# Mutating a helical minibinder against an S24 family peptidase

The target was an S24 family peptidase from Thermaceae, possibly a single domain of the protein. Nothing was measured in the lab: the structures were predicted, and every outcome was judged from the computed interface.

Target sequence: MARYRIPVVDAGAGPPMWSEEAEYIVLHIPELRGKSERELFAVRVHGDSMEPTLKERDVVVFWTQGAVEPGRIVAVHVHWDGVVIKRLQRHGDTWYLYSDNPEHPPVPLHEADKVLGVAVNLVRKI

Starting design: SEELKKKLAKMPLQELVLDFTLLISNPDSPKEAIKAVYEEFKKKAEEKGHKEGVEFIEDRYEEFLQ

Computed backbone of the complex, before any changes:
């Protein structure tokens, strides 16, 4: 069983508000077989923008080598907002960041934004 | 470079570990940038007494060098 040490960061902290603490989680996840742990990171969910799909305190595992395709959940570094989790969609030649919670309107992917990885697993404590 | 060092000095540990992870996952990343981020993360983790963080980043950097 593969053992993965995966660094965890907080969503939506923004550059000046990022946690000063470094954390990692240890996972034994068969679905990650074939992926290098060096290509994985995790983001802890804060807020409700991806409800009902993702909930506060969910930990979402992202793969930096995942194909960027419409409909995928992605981690994005948004200038001034830090790392956010959104659903990526494409309309014509423009990419958009959608929240699964309809109370949060979609925004276009800005040229300064960077897609960091594609969601490949969810860790949720009940 | 001095500009990179100044930028890295302002970054919290979470941002540094994410940047490190992104850099080592891309084969085109400059090795000098990887080393600079590693050194800053380690420095800050040591200053905070974050022994698990130091061990983590040392293991990852050693693996990267092999």
């Amino acid at each position: 069983m593969a053992r993965y040490r995966i660094p965890v960061v907080d969503a939506g902290a923004g550059p000046p508000m990022w946690s000063e603490e470094a954390e990692y989680i240890v996972l034994h996840i068969p679905e990650l077989r074939g992926k290098s742990e060096r290509e994985l990171f995790a983001v802890r969910v804060h807020g409700d923008s991806m409800e009902p799909t993702l909930k506060e305190r969910d930990v979402v595992v992202f793969w930096t080598q995942g194909a960027v395709e419409p409909g995928r959940i992605v981690a994005v570094h948004v200038h001034w907002d830090g790392v956010v989790i959104k659903r990526l969609q494409r309309h014509g030649d423009t990419w958009y960041l959608y929240s699964d919670n309809p109370e949060h309107p979609p925004v276009p992917l800005h040229e300064a934004d960077k897609v960091l990885g594609v969601a490949v697993n969810l860790v949720r404590k009940i | 470079s001095e500009e990179l060092k100044k930028k890295l000095a302002k970054m919290p540990l979470q941002e540094l570990v994410l940047d490190f992870t992104l850099l080592i996952s891309n084969p085109d990343s400059p090795k000098e940038a990887i080393k600079a981020v590693y050194e800053e993360f380690k420095k800050k983790a040591e200053e905070k007494g974050h022994k698990e963080g130091v061990e983590f980043i040392e293991d990852r950097y050693e693996e990267f060098l092999q």

The 66-residue binder docked mainly through its second and fourth helices. From helix 2, V17, L18 and L22 covered a hydrophobic patch on the target's strands, formed by P7, V9, F41 and L116. On the same helix, Q14 hydrogen-bonded to target D10, I24 leaned on target R38, and S25 hydrogen-bonded to target T64 and, through the backbone, Q65.

On helix 4, F56 lay against target R5, P7 and Y24, while D59 and R60 formed salt bridges with target R5 and E37, respectively. K48, on helix 3, paired with target E20.

Every mutation below was in the binder, and each design was compared with its parent, the best design up to that point.

## Design 1: P12S/T21I/E52N

The predicted affinity of P12S/T21I/E52N came out behind the parent's. In the parent, P12 had no consistent partner, T21 grazed target P7, R38 and L40, and E52 just reached target Y24. The variant could not be placed reliably, so these light contacts left the cause unresolved. The starting design remained the parent.

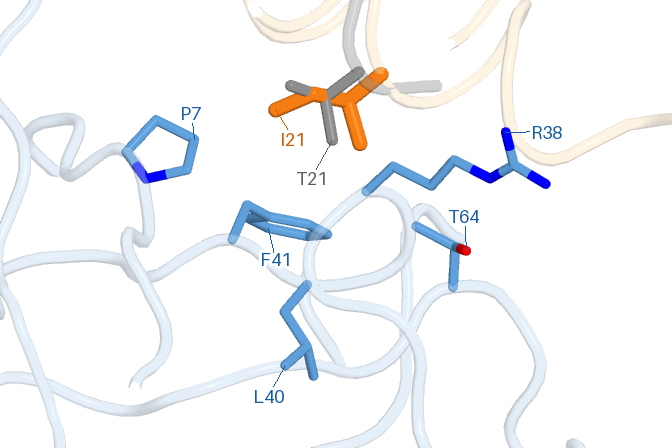
T21I near target P7, R38, L40, F41 and T64, with the old side chain gray, the new one orange and target residues blue. Each close-up shows one of several predicted models, with close polar atoms joined by dashes; the discussion ignores those that don't recur across predictions.

## Design 2: P12A/F56Y/R60M

P12A/F56Y/R60M was expected to improve binding. A12 now touched target E20, and Y56 kept the phenylalanine's contacts with target R5, P7 and Y24. R60 had bonded to target E37 and the backbone of R5, but had also brought its positive charge close to that arginine's. M60 gave up those bonds and rested against target E37 and R38. Elsewhere, binder L13 reached target E20 and binder H50 reached target A22.

Relief of charge repulsion may have helped, though no mutation was tested alone. All three were carried forward.

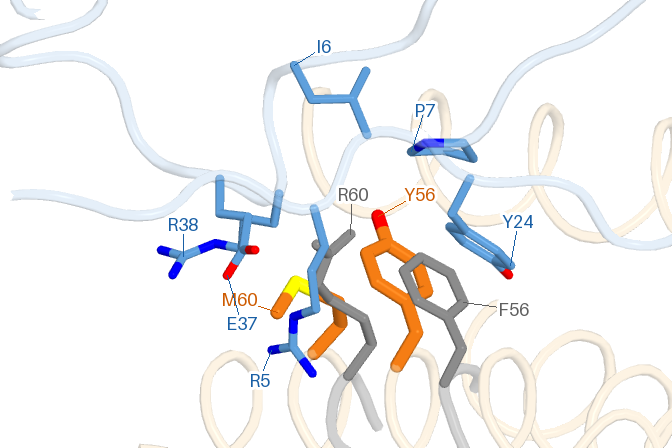
R60M and F56Y among target R5, P7, Y24, E37 and R38.

## Design 3: H50I/G53P

In silico, H50I/G53P lowered affinity sharply. The parent's H50 sat in a loop against target A22, and G53 lay just within reach of target Y24. No dependable complex emerged for the variant. Proline lacks the amide hydrogen a helix uses and could have distorted helix 4, but losing the histidine might also have mattered. Both mutations were dropped.

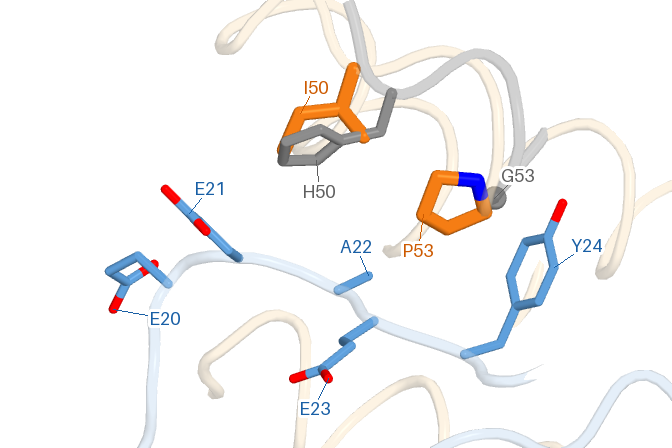
H50I and G53P beside the target stretch from E20 to Y24.

## Design 4: E15N/S25V/F41Y

When E15N/S25V/F41Y was introduced, modelled binding declined. E15 had lain against target P15 and W18, whereas N15 only brushed target M17. V25 touched target E39 but lost the serine's hydrogen bonds to target T64 and Q65. Binder Y41 gained a hydrogen bond to target Y24, and H50 gained one to the backbone of target E20. These gains apparently did not cover the losses, and the parent stayed.

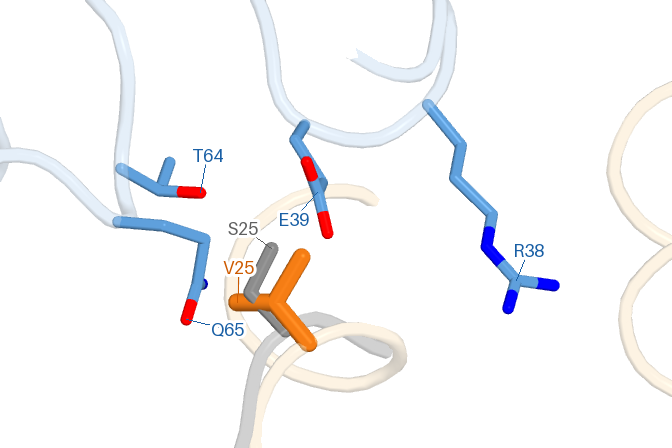
S25V near target R38, E39, T64 and Q65.

## Design 5: I24V

The computed effect of I24V was unfavorable for binding. Isoleucine had leaned on target R38, but valine, one carbon smaller, held no lasting contact, and the binder docked differently. That contact may have helped fix the orientation in this parent, which was retained.

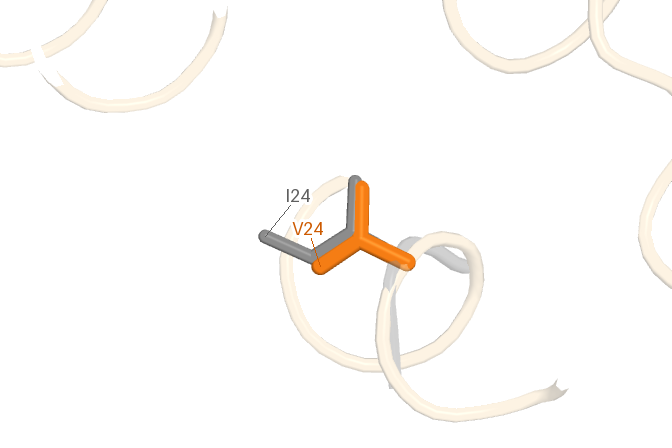
I24V with the parent laid onto the new pose, where no target residue was close enough to draw.

## Design 6: E15D/H50K/M60L

Set against the parent, E15D/H50K/M60L came out far behind in predicted affinity. Each mutation altered an existing contact: E15 with target P15 and W18, H50 with target A22, and M60 with target E37 and R38. Aspartate shortened the reach, lysine replaced a ring with a flexible charged chain, and leucine added a branch. With no trustworthy docking, their effects could not be separated, and none was kept.

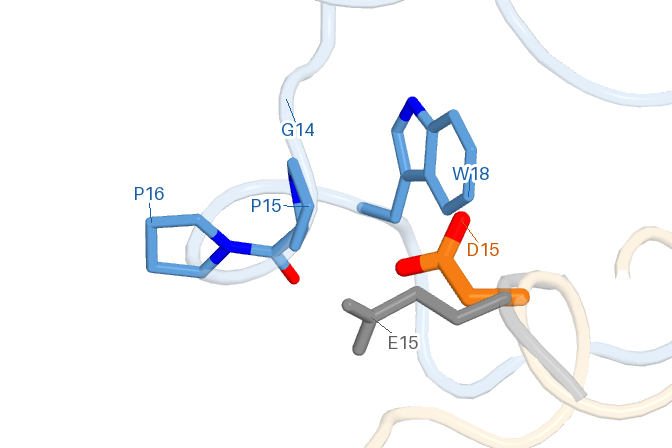
E15D laid onto the earlier pose, beside target G14, P15, P16 and W18.

## Design 7: V17M/S25Y

V17M/S25Y was expected to weaken binding greatly. V17 had fitted against target P7, and S25 had hydrogen-bonded to target T64 and Q65. Both replacements were larger, and the variant's position on the target was uncertain. Crowding at either site could have held helix 2 off the surface. The parent was unchanged.

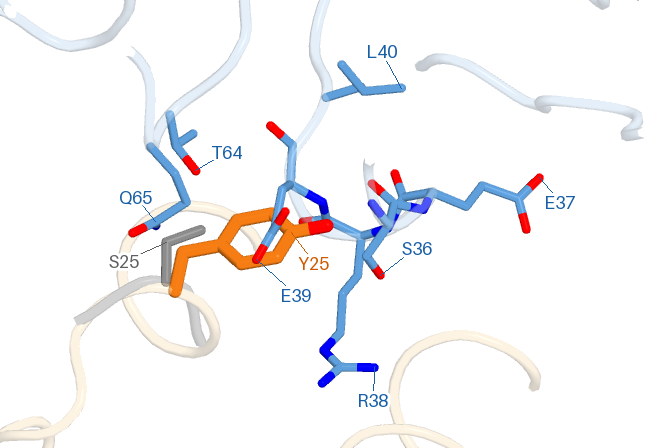
S25Y laid onto the earlier pose, among target S36 to L40, T64 and Q65.

## Design 8: V17Y

In silico, V17Y reduced affinity severely. The compact valine had met the ring of target P7, whereas the tyrosine variant found no convincing placement. As a single mutation, it tied the loss to position 17, probably because a phenol ring was too bulky there. Valine stayed.

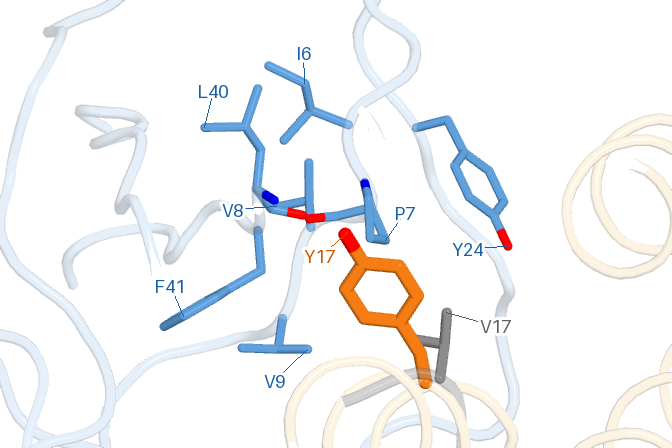
V17Y laid onto the earlier pose, near target P7, V9, Y24, L40 and F41.

## Design 9: E63I

With E63I in the parent, predicted binding fell steeply. E63 had only skimmed target S36 and R38, yet the variant could not be docked with any certainty. The contacts did not explain so large an effect, although a longer-range attraction to target R38 may have been lost. The glutamate was kept.

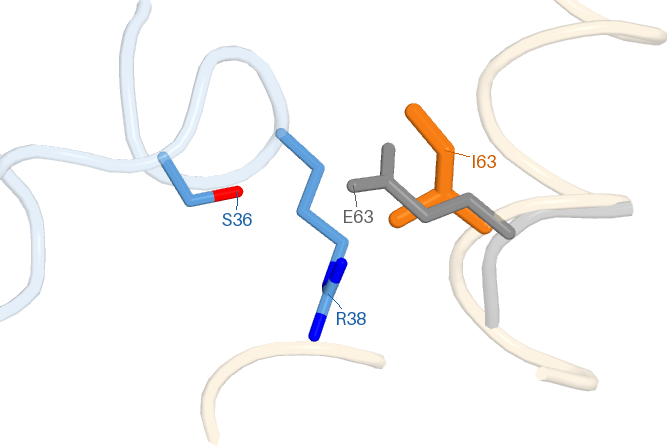
E63I laid onto the earlier pose, next to target S36 and R38.

## Design 10: T21V

The modelled effect of T21V was favorable for binding. T21 had lightly touched target P7, R38, L40, F41 and T64, and V21 did the same while also grazing target E39. Valine has nearly the shape of threonine, with a methyl in place of the hydroxyl. The gain therefore probably came from putting a nonpolar group beside target P7, L40 and F41 with little added bulk. This design became the parent.

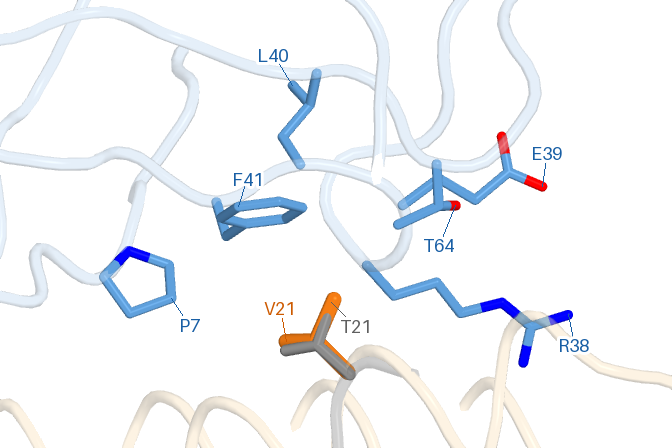
T21V surrounded by target P7, R38, E39, L40, F41 and T64.

## Design 11: V21M

The predicted affinity of V21M came out well below the parent's. Valine had sat in light contact with target P7, R38 to F41 and T64, while methionine left the binding mode undefined. The site appeared to have room for only a small side chain, which was also consistent with the isoleucine in design 1. V21 was retained.

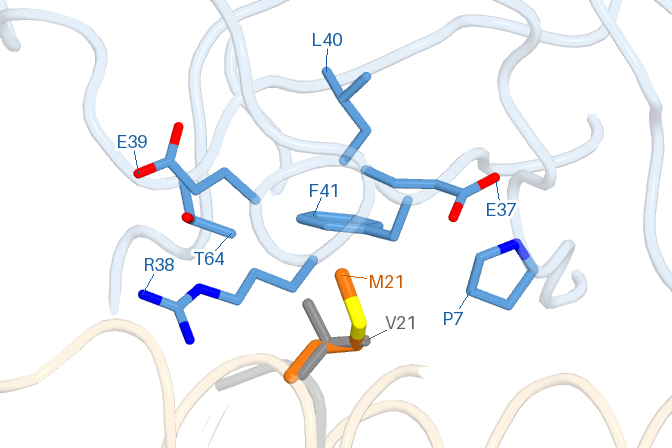
V21M near target P7, E37 to F41 and T64.

## Design 12: A12I/E15A/V17L

A12I/E15A/V17L was expected to weaken binding substantially. In the parent, A12 and E15 both met target W18, and V17 met target P7. The variant gave no reliable complex. Every larger residue tried at position 17 had now accompanied a large predicted loss, but the changes beside target W18 could also have contributed here. The parent stood.

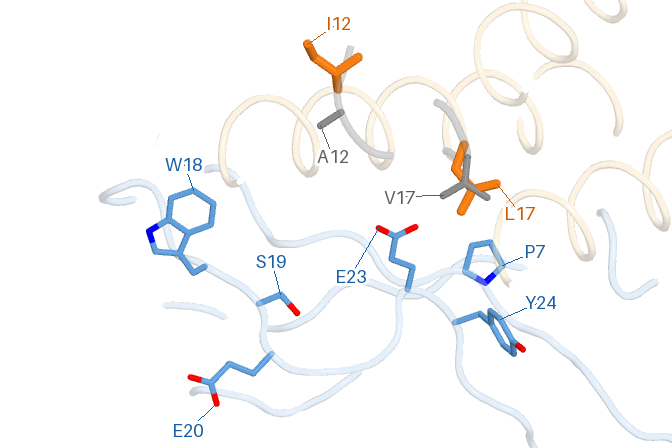
V17L and A12I with target P7, W18, S19, E20, E23 and Y24.

## Design 13: I24V/G53S

In silico, I24V/G53S raised affinity for the target. This time V24 kept the contact with target R38. G53 had hardly reached target Y24, but S53 pressed against it and formed a hydrogen bond. Binder V21 also settled against target E39, and the salt bridge from K48 to target E20 reappeared.

Since I24V alone had been unfavorable in design 5, serine was the likelier source of the gain. However, this parent also carried V21, so the comparison was imperfect. Both mutations were carried forward.

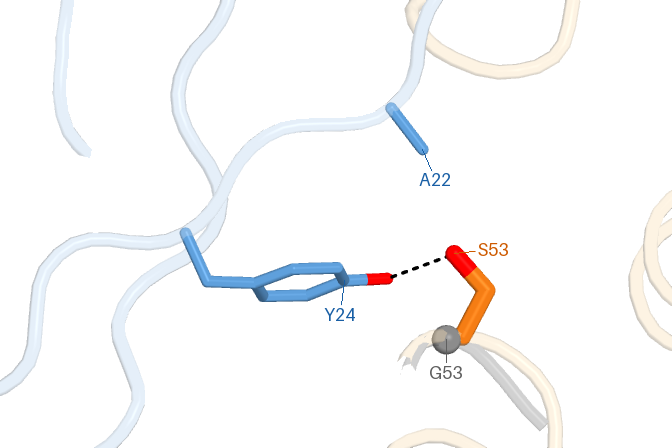
G53S beside target A22 and Y24.

## Design 14: A12P/S53G/E55D

When A12P/S53G/E55D was introduced, computed binding declined. P12 touched target W18 and E20 as alanine had, and D55 remained as marginal to target R5 as the glutamate. G53, however, lost the hydrogen bond and close contact with target Y24, while binder L13 picked up target E21 and A22. The result supported a role for S53 without isolating it, and the parent was kept.

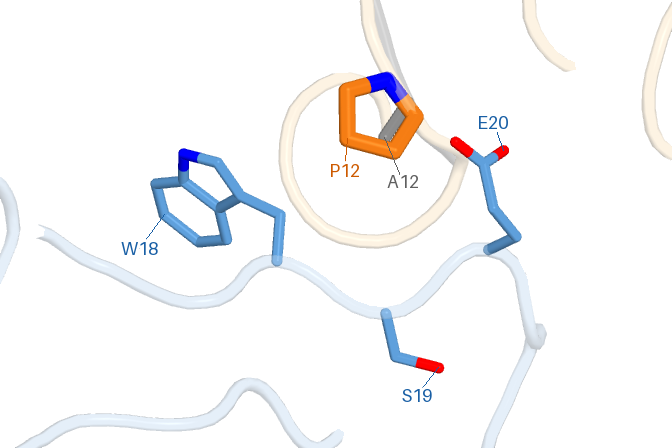
A12P next to target W18, S19 and E20.

## Design 15: H50D

The predicted effect of H50D was strongly unfavorable. H50 had rested on target A22, but D50 had no stable partner and the binder shifted. Binder Q14 lost its hydrogen bond to the backbone of target D10, K48 its salt bridge to target E20, and D59 its packing against target R5. Aspartate may have been repelled by the target's acidic E20, E21 and E23, though loss of the ring could also explain the result. Histidine stayed.

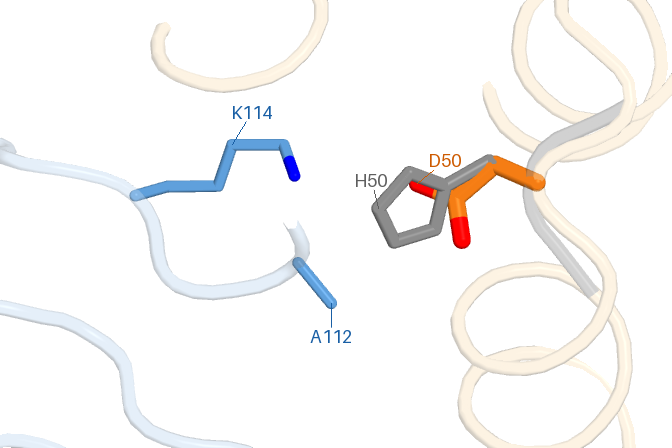
H50D with the parent laid onto the new pose, near target A112 and K114.

## Design 16: F64Y

In predicted affinity, F64Y came out about even with the parent. Both rings merely brushed target R38, and the added hydroxyl found no evident partner. The parent was retained.

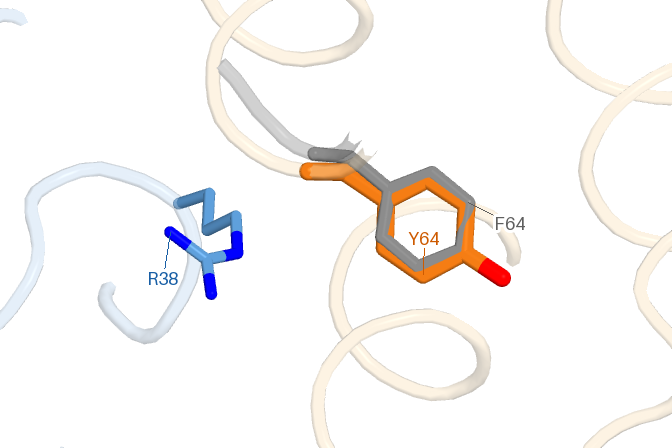
F64Y beside target R38.

## What the target wanted from a binder

The best design overall was design 13, carrying P12A/T21V/I24V/G53S/F56Y/R60M. Its interface was modelled with confidence, and its predicted binding was far better than that of the starting design.

Final sequence: SEELKKKLAKMALQELVLDFVLLVSNPDSPKEAIKAVYEEFKKKAEEKGHKESVEYIEDMYEEFLQ

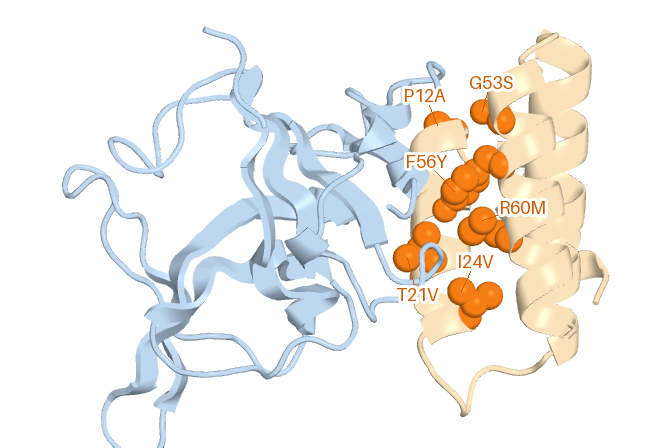
The final complex, with the target pale blue, the binder pale orange and side chains that differ from the start as orange spheres.

Along binder helix 2, the predictions favored compact nonpolar residues: V17 against target P7, and V21 beside target E39, L40 and F41. L18 and L22 continued the hydrophobic face over target F41 and L116. Polar side chains flanked it, with Q14 bonding to target V8 and D10, and S25 to T64 and Q65. Q14, L18 and L22 were never varied, so their importance was inferred from contacts alone.

On helix 4, the favored design met target Y24 with E52, a small hydrogen-bonding S53 and an aromatic Y56. It offered target R5 an acidic D59 and placed an uncharged M60 against target E37 and R38. The target's W18 to A22 loop was met by binder A12, E15, K48 and H50.

The predictions argued against extra bulk at binder positions 17 and 21, aspartate at 50 and isoleucine at 63. Replacing E15 or S25 also looked risky, though these were changed only in combination. Valine at 24 suited one background and not another, so even that small mutation had to be judged alongside the rest of the design.